# Nanobody variants against ribosomal RNA large subunit methyltransferase H

Target, from *Burkholderia ambifaria*: MKLFILAVGHKMPGWIASGFDEYTKRMPPELRIELREIKPELRSGGRSADSVMAAERQKIEAALPKGARIVALDERGRDWTTMQLAQALPGWQQDGRDVAFVIGGADGLDPELKARADVLLRISSMTLPHGMVRVLLAEQLYRAWSITQNHPYHRA

Starting nanobody (VHH): EVQLLESGGGEVQPGGSLRLSCAASGFTVSFQILSWYRQAPGKQREWVSTIMLLDVTLYAESVKGRFTISRDNAKNTLYLQMSSLRAEDTAVYYCAKYDGGAGGSLGDLRLYWGQGTLVTVKP

The two are predicted to dock like this:
């Protein structure tokens, strides 16, 4: 099983990349995280938010690993604790499907993509800059793994 | 009980420096996701900086290169070193802790807030 983070947004400040890499480089080989950045759609020509989200969905779908479990980040998603995320990891590993976490652009994720998702997950990322959501998600995945291993990090 | 107490605010001239402190009780600052936010009069509270695992630090573009977030685990205290202060930095500054431990929900992540400390940069 491989973990993918598909995030709308590229050309992020270098400190976002450094913060993200700090957590992902600590992941075990069996839970390796691959980032796939999705180029945001432009709002040129007075395009609606719905049109932008639909175009971003097409790009996201093209970048999704075949047969992957889709975990979409959404403000109306399930309120998992880090413990619940950690409890999900063994079941996902046993299933053997790759897992793709999907982070939308400024307008959010297209409803059709959310309807396809196996899980809608809420992270309290609404109070953080968009580029920081991927850093928080990477930290939470590392913490969830550390719980499954009884690693001292999770107790912090 | 989680408590956060900010201090170190005050008046400063443009280009000056201040160090804000956030004394924590009810938890240890080690390995926590801790942040500074600020709220100028009549504006929404905005994110300033965050410190994470292994002292990974993140900054709002408006303060990058001028502000430094840090923590002292022995004193159980979060800091914000501010330099090259500008009039637009005038705000009440708050430290915040995410409740991301085993008992907290990712979606219901509560930000524990301090009461704030006022920073005024004179025109």

The site combined a helical surface, including target W15, Y23, M132, L136 and E139, with loops around target W80 and L128 and a strand carrying target R122. All structures and binding outcomes described here were computational estimates, and none was measured. Numbering is sequential along each chain rather than by an antibody scheme, and residues belong to the binder unless assigned to the target.

## L54W

In CDR2 of the starting design, L54 lay against target R26. Replacing it with tryptophan was expected to reduce affinity, so leucine stayed. W54 could not be placed reliably, but its indole may have been too bulky for the space beside the arginine.

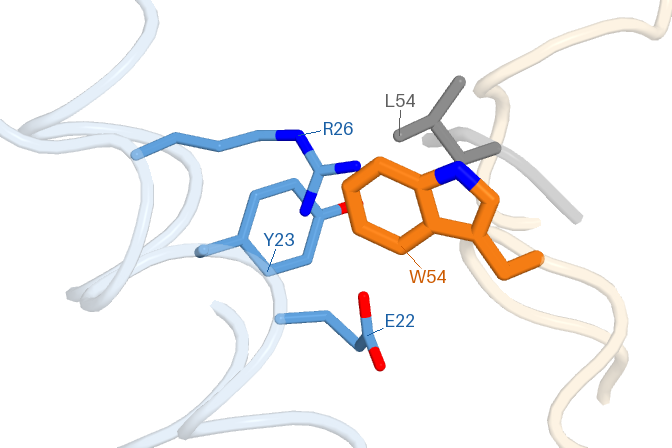
L54W near target E22, Y23 and R26, with the old side chain in gray, the new one in orange and target residues in blue. Here and below, any dashes link polar atoms that lie close in one sampled model; the description keeps to bonds found in a majority of the models.

## T50Y

T50 in CDR2, which rested on target M132, was changed to tyrosine. The calculation disfavored this design, and it was dropped. Its binding geometry was uncertain, although a large ring would plausibly crowd a spot that accommodated threonine.

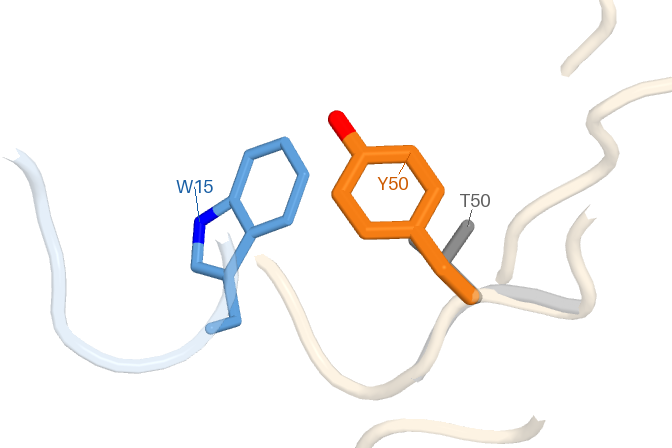
T50Y and target W15, with the previous binder superposed on the new pose.

## L109Q

Glutamine replaced L109, a CDR3 residue that only grazed target S124. Predicted affinity was essentially unchanged, and leucine was retained. No dependable placement emerged for Q109, but so marginal a contact may have left little to lose.

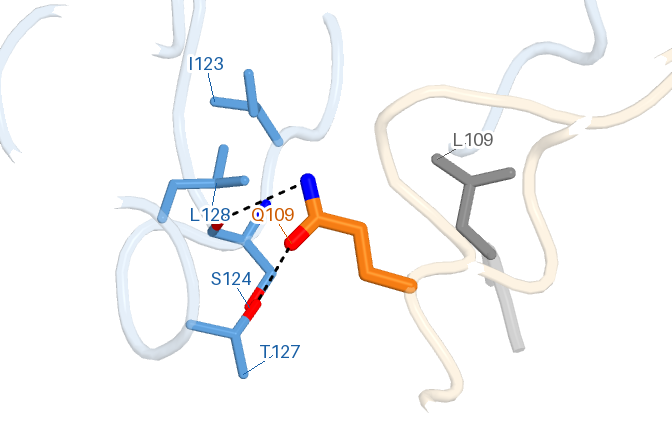
L109Q with target I123, S124, T127 and L128.

## L53E

This mutation put glutamate at L53 in CDR2, which contacted target Y23 and Y153 and hydrogen-bonded to the former through its backbone. The design was a poorer predicted binder and was set aside. Its pose was unresolved, though burying a carboxylate against aromatic rings would probably be costly.

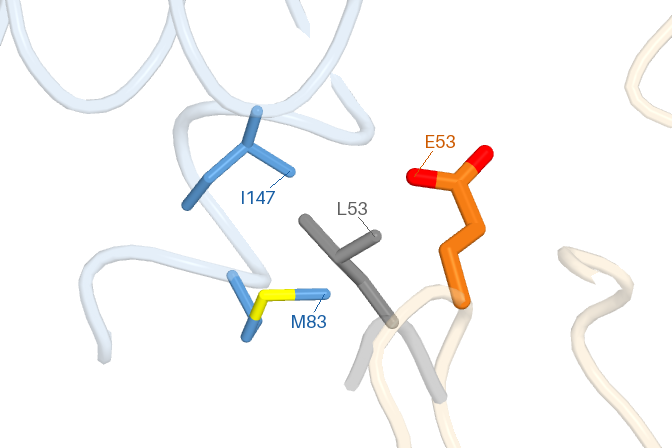
L53E with target M83 and I147, the previous binder overlaid on the new pose.

## Q32V and G104Q

Q32 in CDR1, which brushed target A156, became valine, while G104 in CDR3, lightly touching target T81 and T82, became glutamine. Together they were expected to hurt, and neither was kept. With no trustworthy pose, the contacts neither explained the decline nor identified the mutation responsible.

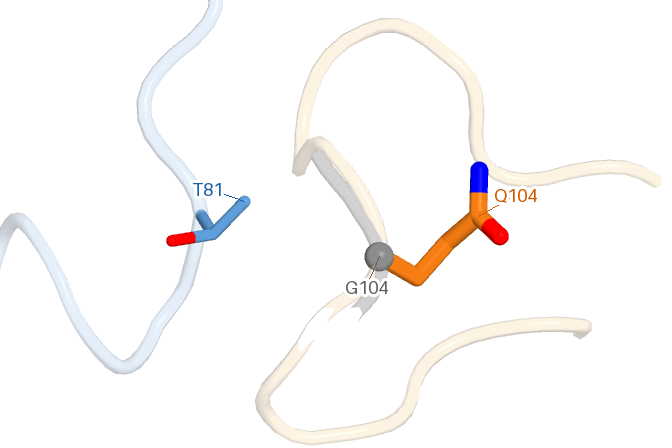
G104Q beside target T81.

## F31N and L58F

Asparagine replaced F31 in CDR1, which leaned on target A156, and phenylalanine replaced L58 in CDR2, which sat against target W15 and M132. The calculation showed no clear preference, so the start remained the best design so far.

N31 still met target A156, and F58 added target G19 and V135 to leucine's partners. The backbone of CDR3 residues 100–102 formed hydrogen bonds with target Q140, T82 and M83. However, W47 lost target W15 and M52 lost target V135, suggesting that the larger ring partly took over its neighbors' contacts.

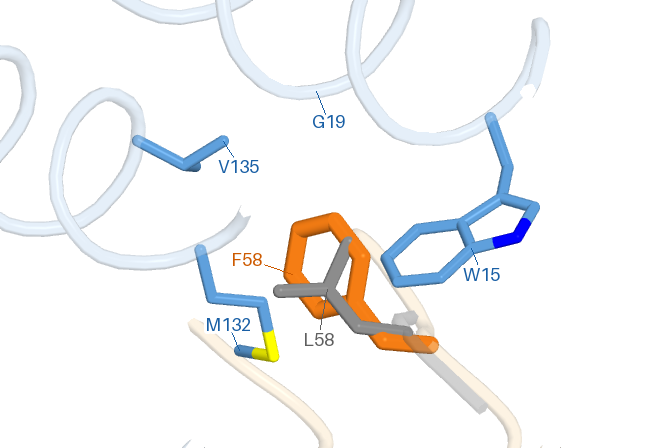
L58F among target W15, G19, M132 and V135.

## F31I and G104Q

F31, against target A156, was next changed to isoleucine, along with glutamine at G104 on the fringe of target T81 and T82. Predicted affinity decreased, and the pair was discarded. The new contacts could not be assigned. Both designs containing G104Q had been disfavored, which cast suspicion on that mutation, but it was never tested alone.

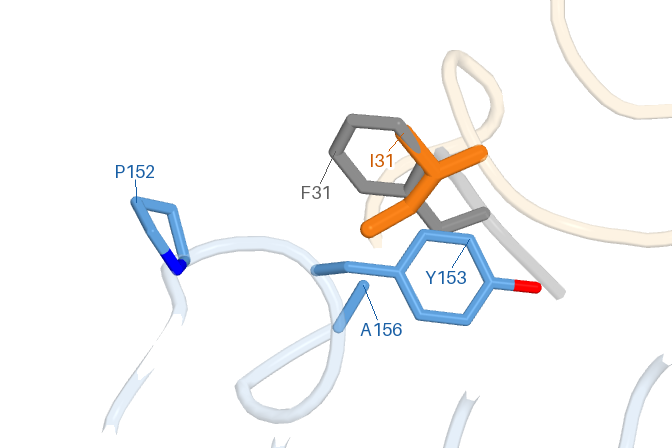
F31I near target P152, Y153 and A156.

## L58V and Y98N

Valine shortened L58, which touched target W15 and M132, and asparagine replaced Y98 in CDR3, which touched target L128. The combination was expected to reduce affinity and was not adopted. No reliable arrangement was found, but either mutation could have withdrawn nonpolar surface from these hydrophobic partners.

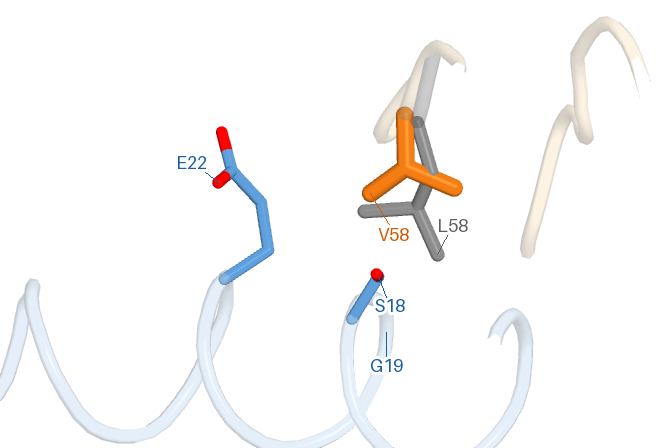
L58V with target S18, G19 and E22, the previous binder superposed on the new pose.

## L106Q

Glutamine was introduced at L106 in CDR3, which lay against target Q140 and shared backbone hydrogen bonds with target W80 and S124. The design was disfavored, leaving leucine in place. Although the pose was uncertain, glutamine can make the same backbone bonds, so the nonpolar side chain probably helped seat the loop.

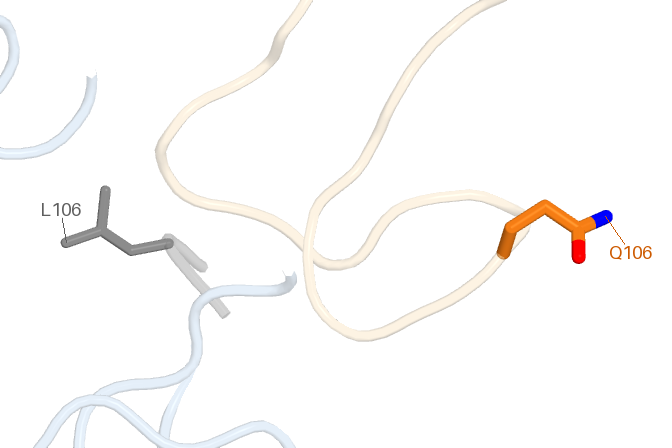
L106Q, with the previous binder overlaid on the new pose.

## L53F

L53, in contact with target Y23 and Y153, was this time changed to phenylalanine. The mutation was expected to enhance affinity, and this became the best design so far.

F53 preserved the backbone hydrogen bond to target Y23 and settled against target E139, Y142 and R143. L54 also reached target Y142, while F31 lost target A156. Taken with L53E, this suggested a preference for a large hydrophobic group, able to cover both aromatic rings and the aliphatic stems of charged residues.

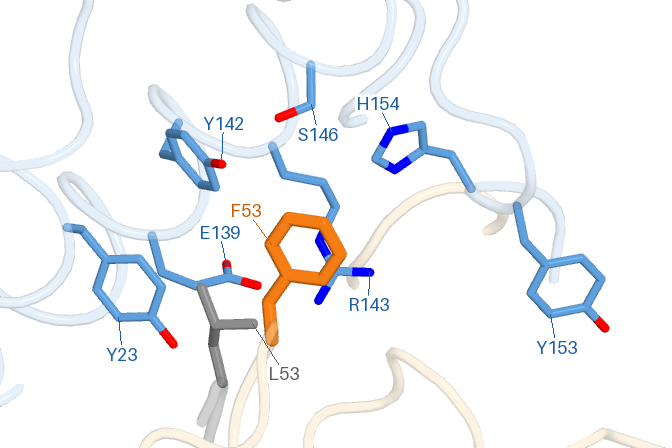
L53F with target Y23, E139, Y142, R143 and Y153.

## M52V and D108M

On the L53F background, valine replaced M52 in CDR2, which spanned target Y23, V135, L136 and E139. Methionine replaced D108 in CDR3, which skirted target D79 and R122. The result was a poorer predicted binder, and neither mutation was carried forward.

The binder shifted, and V52 kept only target Y23. M108 reached target L73, L137 and Q140, and CDR1 gained contacts, but framework Y37 lost its hydrogen bond to the target T127 backbone and F53 lost target E139. Valine may have lacked methionine's reach, although M108 could also have driven the shift.

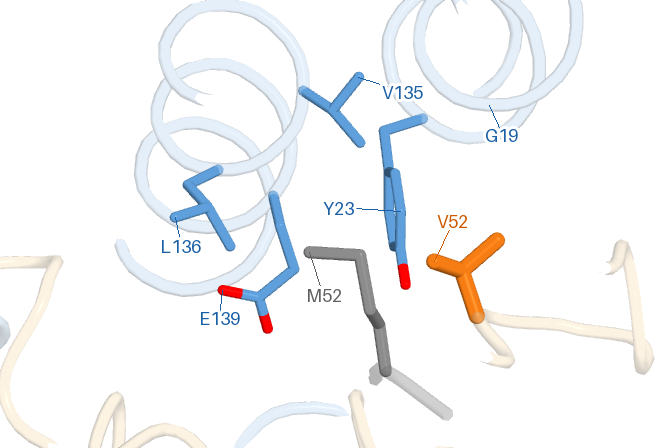
M52V with target G19, Y23, V135, L136 and E139.

## L54Y and L111H

Tyrosine replaced L54, then against target R26 and Y142, and histidine replaced L111 in CDR3, against target T127. Predicted affinity decreased sharply, so both leucines stayed. Neither new residue could be located with confidence. As with L54W, a large aromatic may have fitted poorly at position 54, and the more polar H111 may have added to the cost.

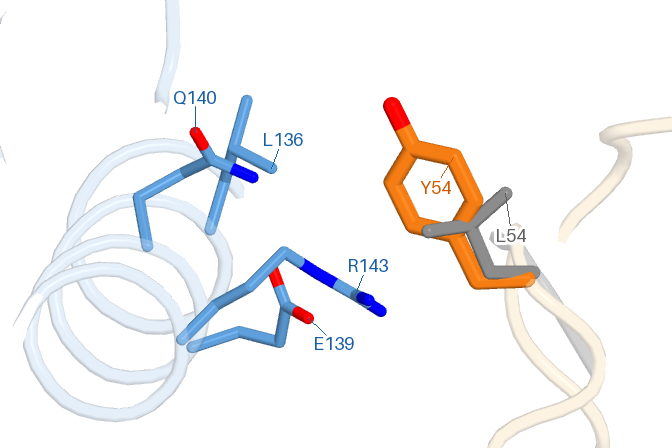
L54Y with target L136, E139, Q140 and R143, the previous binder superposed on the new pose.

## F31N and Y98L

F31, which now contacted target Y153 and hydrogen-bonded through its backbone to target R143, became asparagine. Y98, against target L128, became leucine. The calculation favored the pair, and both joined L53F in the best design so far.

N31 kept the backbone bond but not the ring's packing, and L98 contacted target L136. Leucine plausibly suited that aliphatic patch, while the bond at position 31 required no aromatic side chain. Neither mutation was isolated, so the credit could not be divided.

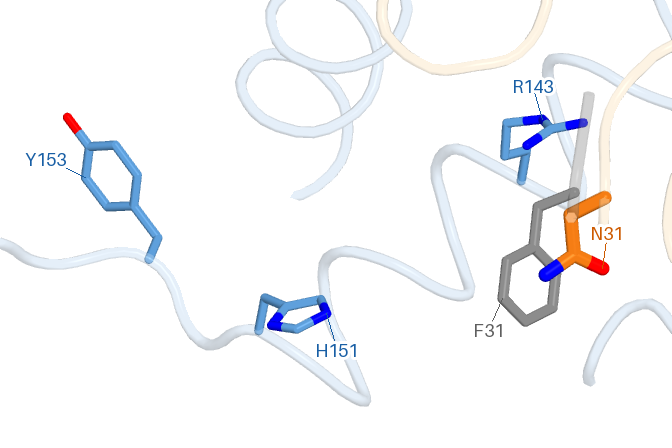
F31N near target R143, H151 and Y153.

## G100L

Leucine was placed at G100, a CDR3 position with no consistent target contact. Predicted affinity increased greatly, and the mutation was carried forward.

L100 itself only skimmed target E139 and Q140. Elsewhere, G103 gained a backbone-to-backbone hydrogen bond with target T82, N31 reached target A156, and L54 exchanged target Y142 for target Y23. F53 lost target Y142 and R143. Leucine's own contacts hardly explained so large an effect; replacing a flexible glycine may instead have steadied CDR3 in a shape suited to the target.

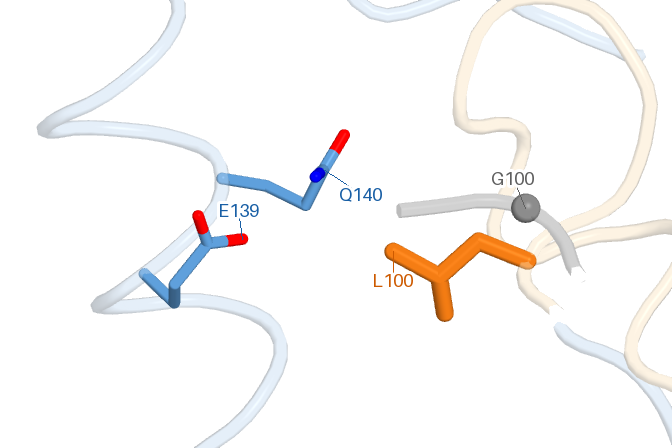
G100L beside target E139 and Q140.

## G104F and D108N

Phenylalanine replaced G104, whose backbone hydrogen-bonded to target T82, and asparagine replaced D108, in glancing contact with target D79, R122 and S124. The pair was expected to make little difference and was not retained.

F104 nestled among target W80, T82, L85, F101, L121, L137, Q140 and L141, with backbone hydrogen bonds to target W80 and Q140. N108 hydrogen-bonded to target R122. A102 gained a backbone bond to target T82, but G103 lost its bonds there and L106 lost target I123. Rearranging the loop may have offset the new packing.

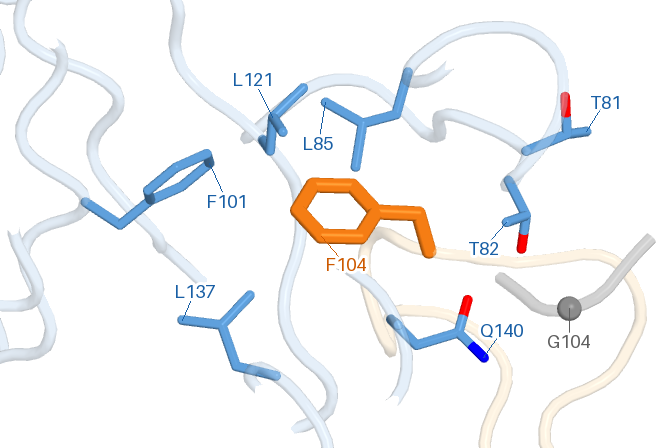
G104F with target T81, T82, L85, F101, L121, L137 and Q140, the previous binder overlaid on the new pose.

## V56H and S105Y

V56 in CDR2, resting on target E22 and Y23, became histidine. S105 in CDR3, at the edge of target D79, W80 and T81, became tyrosine. This design was a far poorer predicted binder and was rejected.

Y105 lay against target W80 and T81, and the G104 backbone bonded to target Q140, but H56 kept only target E22. M52 lost target V135, and F53 lost both target Y153 and its hydrogen bond to target Y23. Disruption of CDR2 probably outweighed the CDR3 gains, whichever mutation caused it.

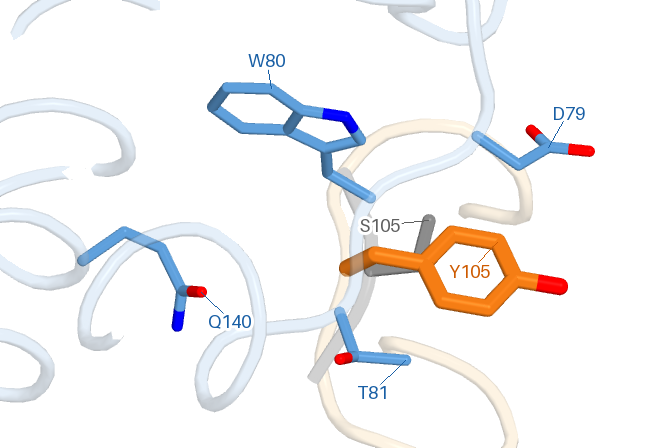
S105Y with target D79, W80, T81 and Q140.

## The design with F31N, L53F, Y98L and G100L

The best design overall carried these four mutations. It was a far better predicted binder than the start, and its interface was modelled with confidence.

Final sequence: EVQLLESGGGEVQPGGSLRLSCAASGFTVSNQILSWYRQAPGKQREWVSTIMFLDVTLYAESVKGRFTISRDNAKNTLYLQMSSLRAEDTAVYYCAKLDLGAGGSLGDLRLYWGQGTLVTVKP

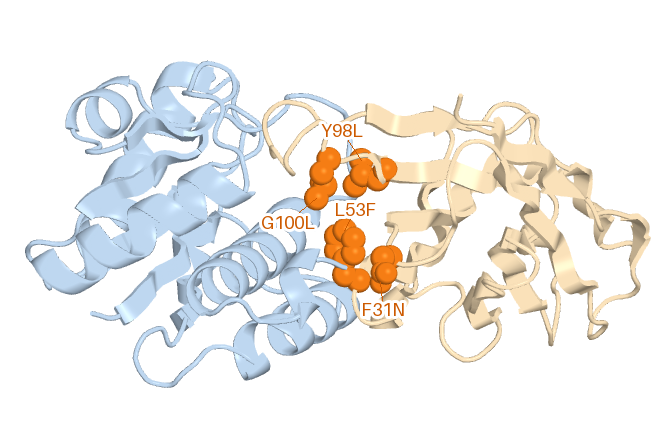
The final complex, with the target in pale blue, the binder in pale orange and side chains that differ from the start as orange spheres.

## What the predictions favored

The predictions favored a hydrophobic CDR2 face against the target helices. M52, F53, L54 and V56 gathered around target Y23, which also hydrogen-bonded to the F53 backbone, while framework W47 and CDR2 L58 covered target W15 and M132. Single mutations supported phenylalanine at 53, leucine over tryptophan at 54, and threonine over tyrosine at 50. Position 31 in CDR1 did not need a ring.

In CDR3, the favored design set leucines 98, 106, 109 and 111 against the patch formed by target I123, M126, L128, L136 and L137. The loop's backbone bonded to target T82, R122 and S124, and leucine was strongly preferred to glycine at 100.

The calculations argued against large aromatics at 50 and 54, a negative charge at 53 and a polar side chain at 106. Paired mutations cautioned, less firmly, against shortening 52 or 58, histidine at 56 and glutamine at 104. Added contacts brought no predicted benefit when they came at the expense of the hold on target Y23 or the packing of M52 and L106.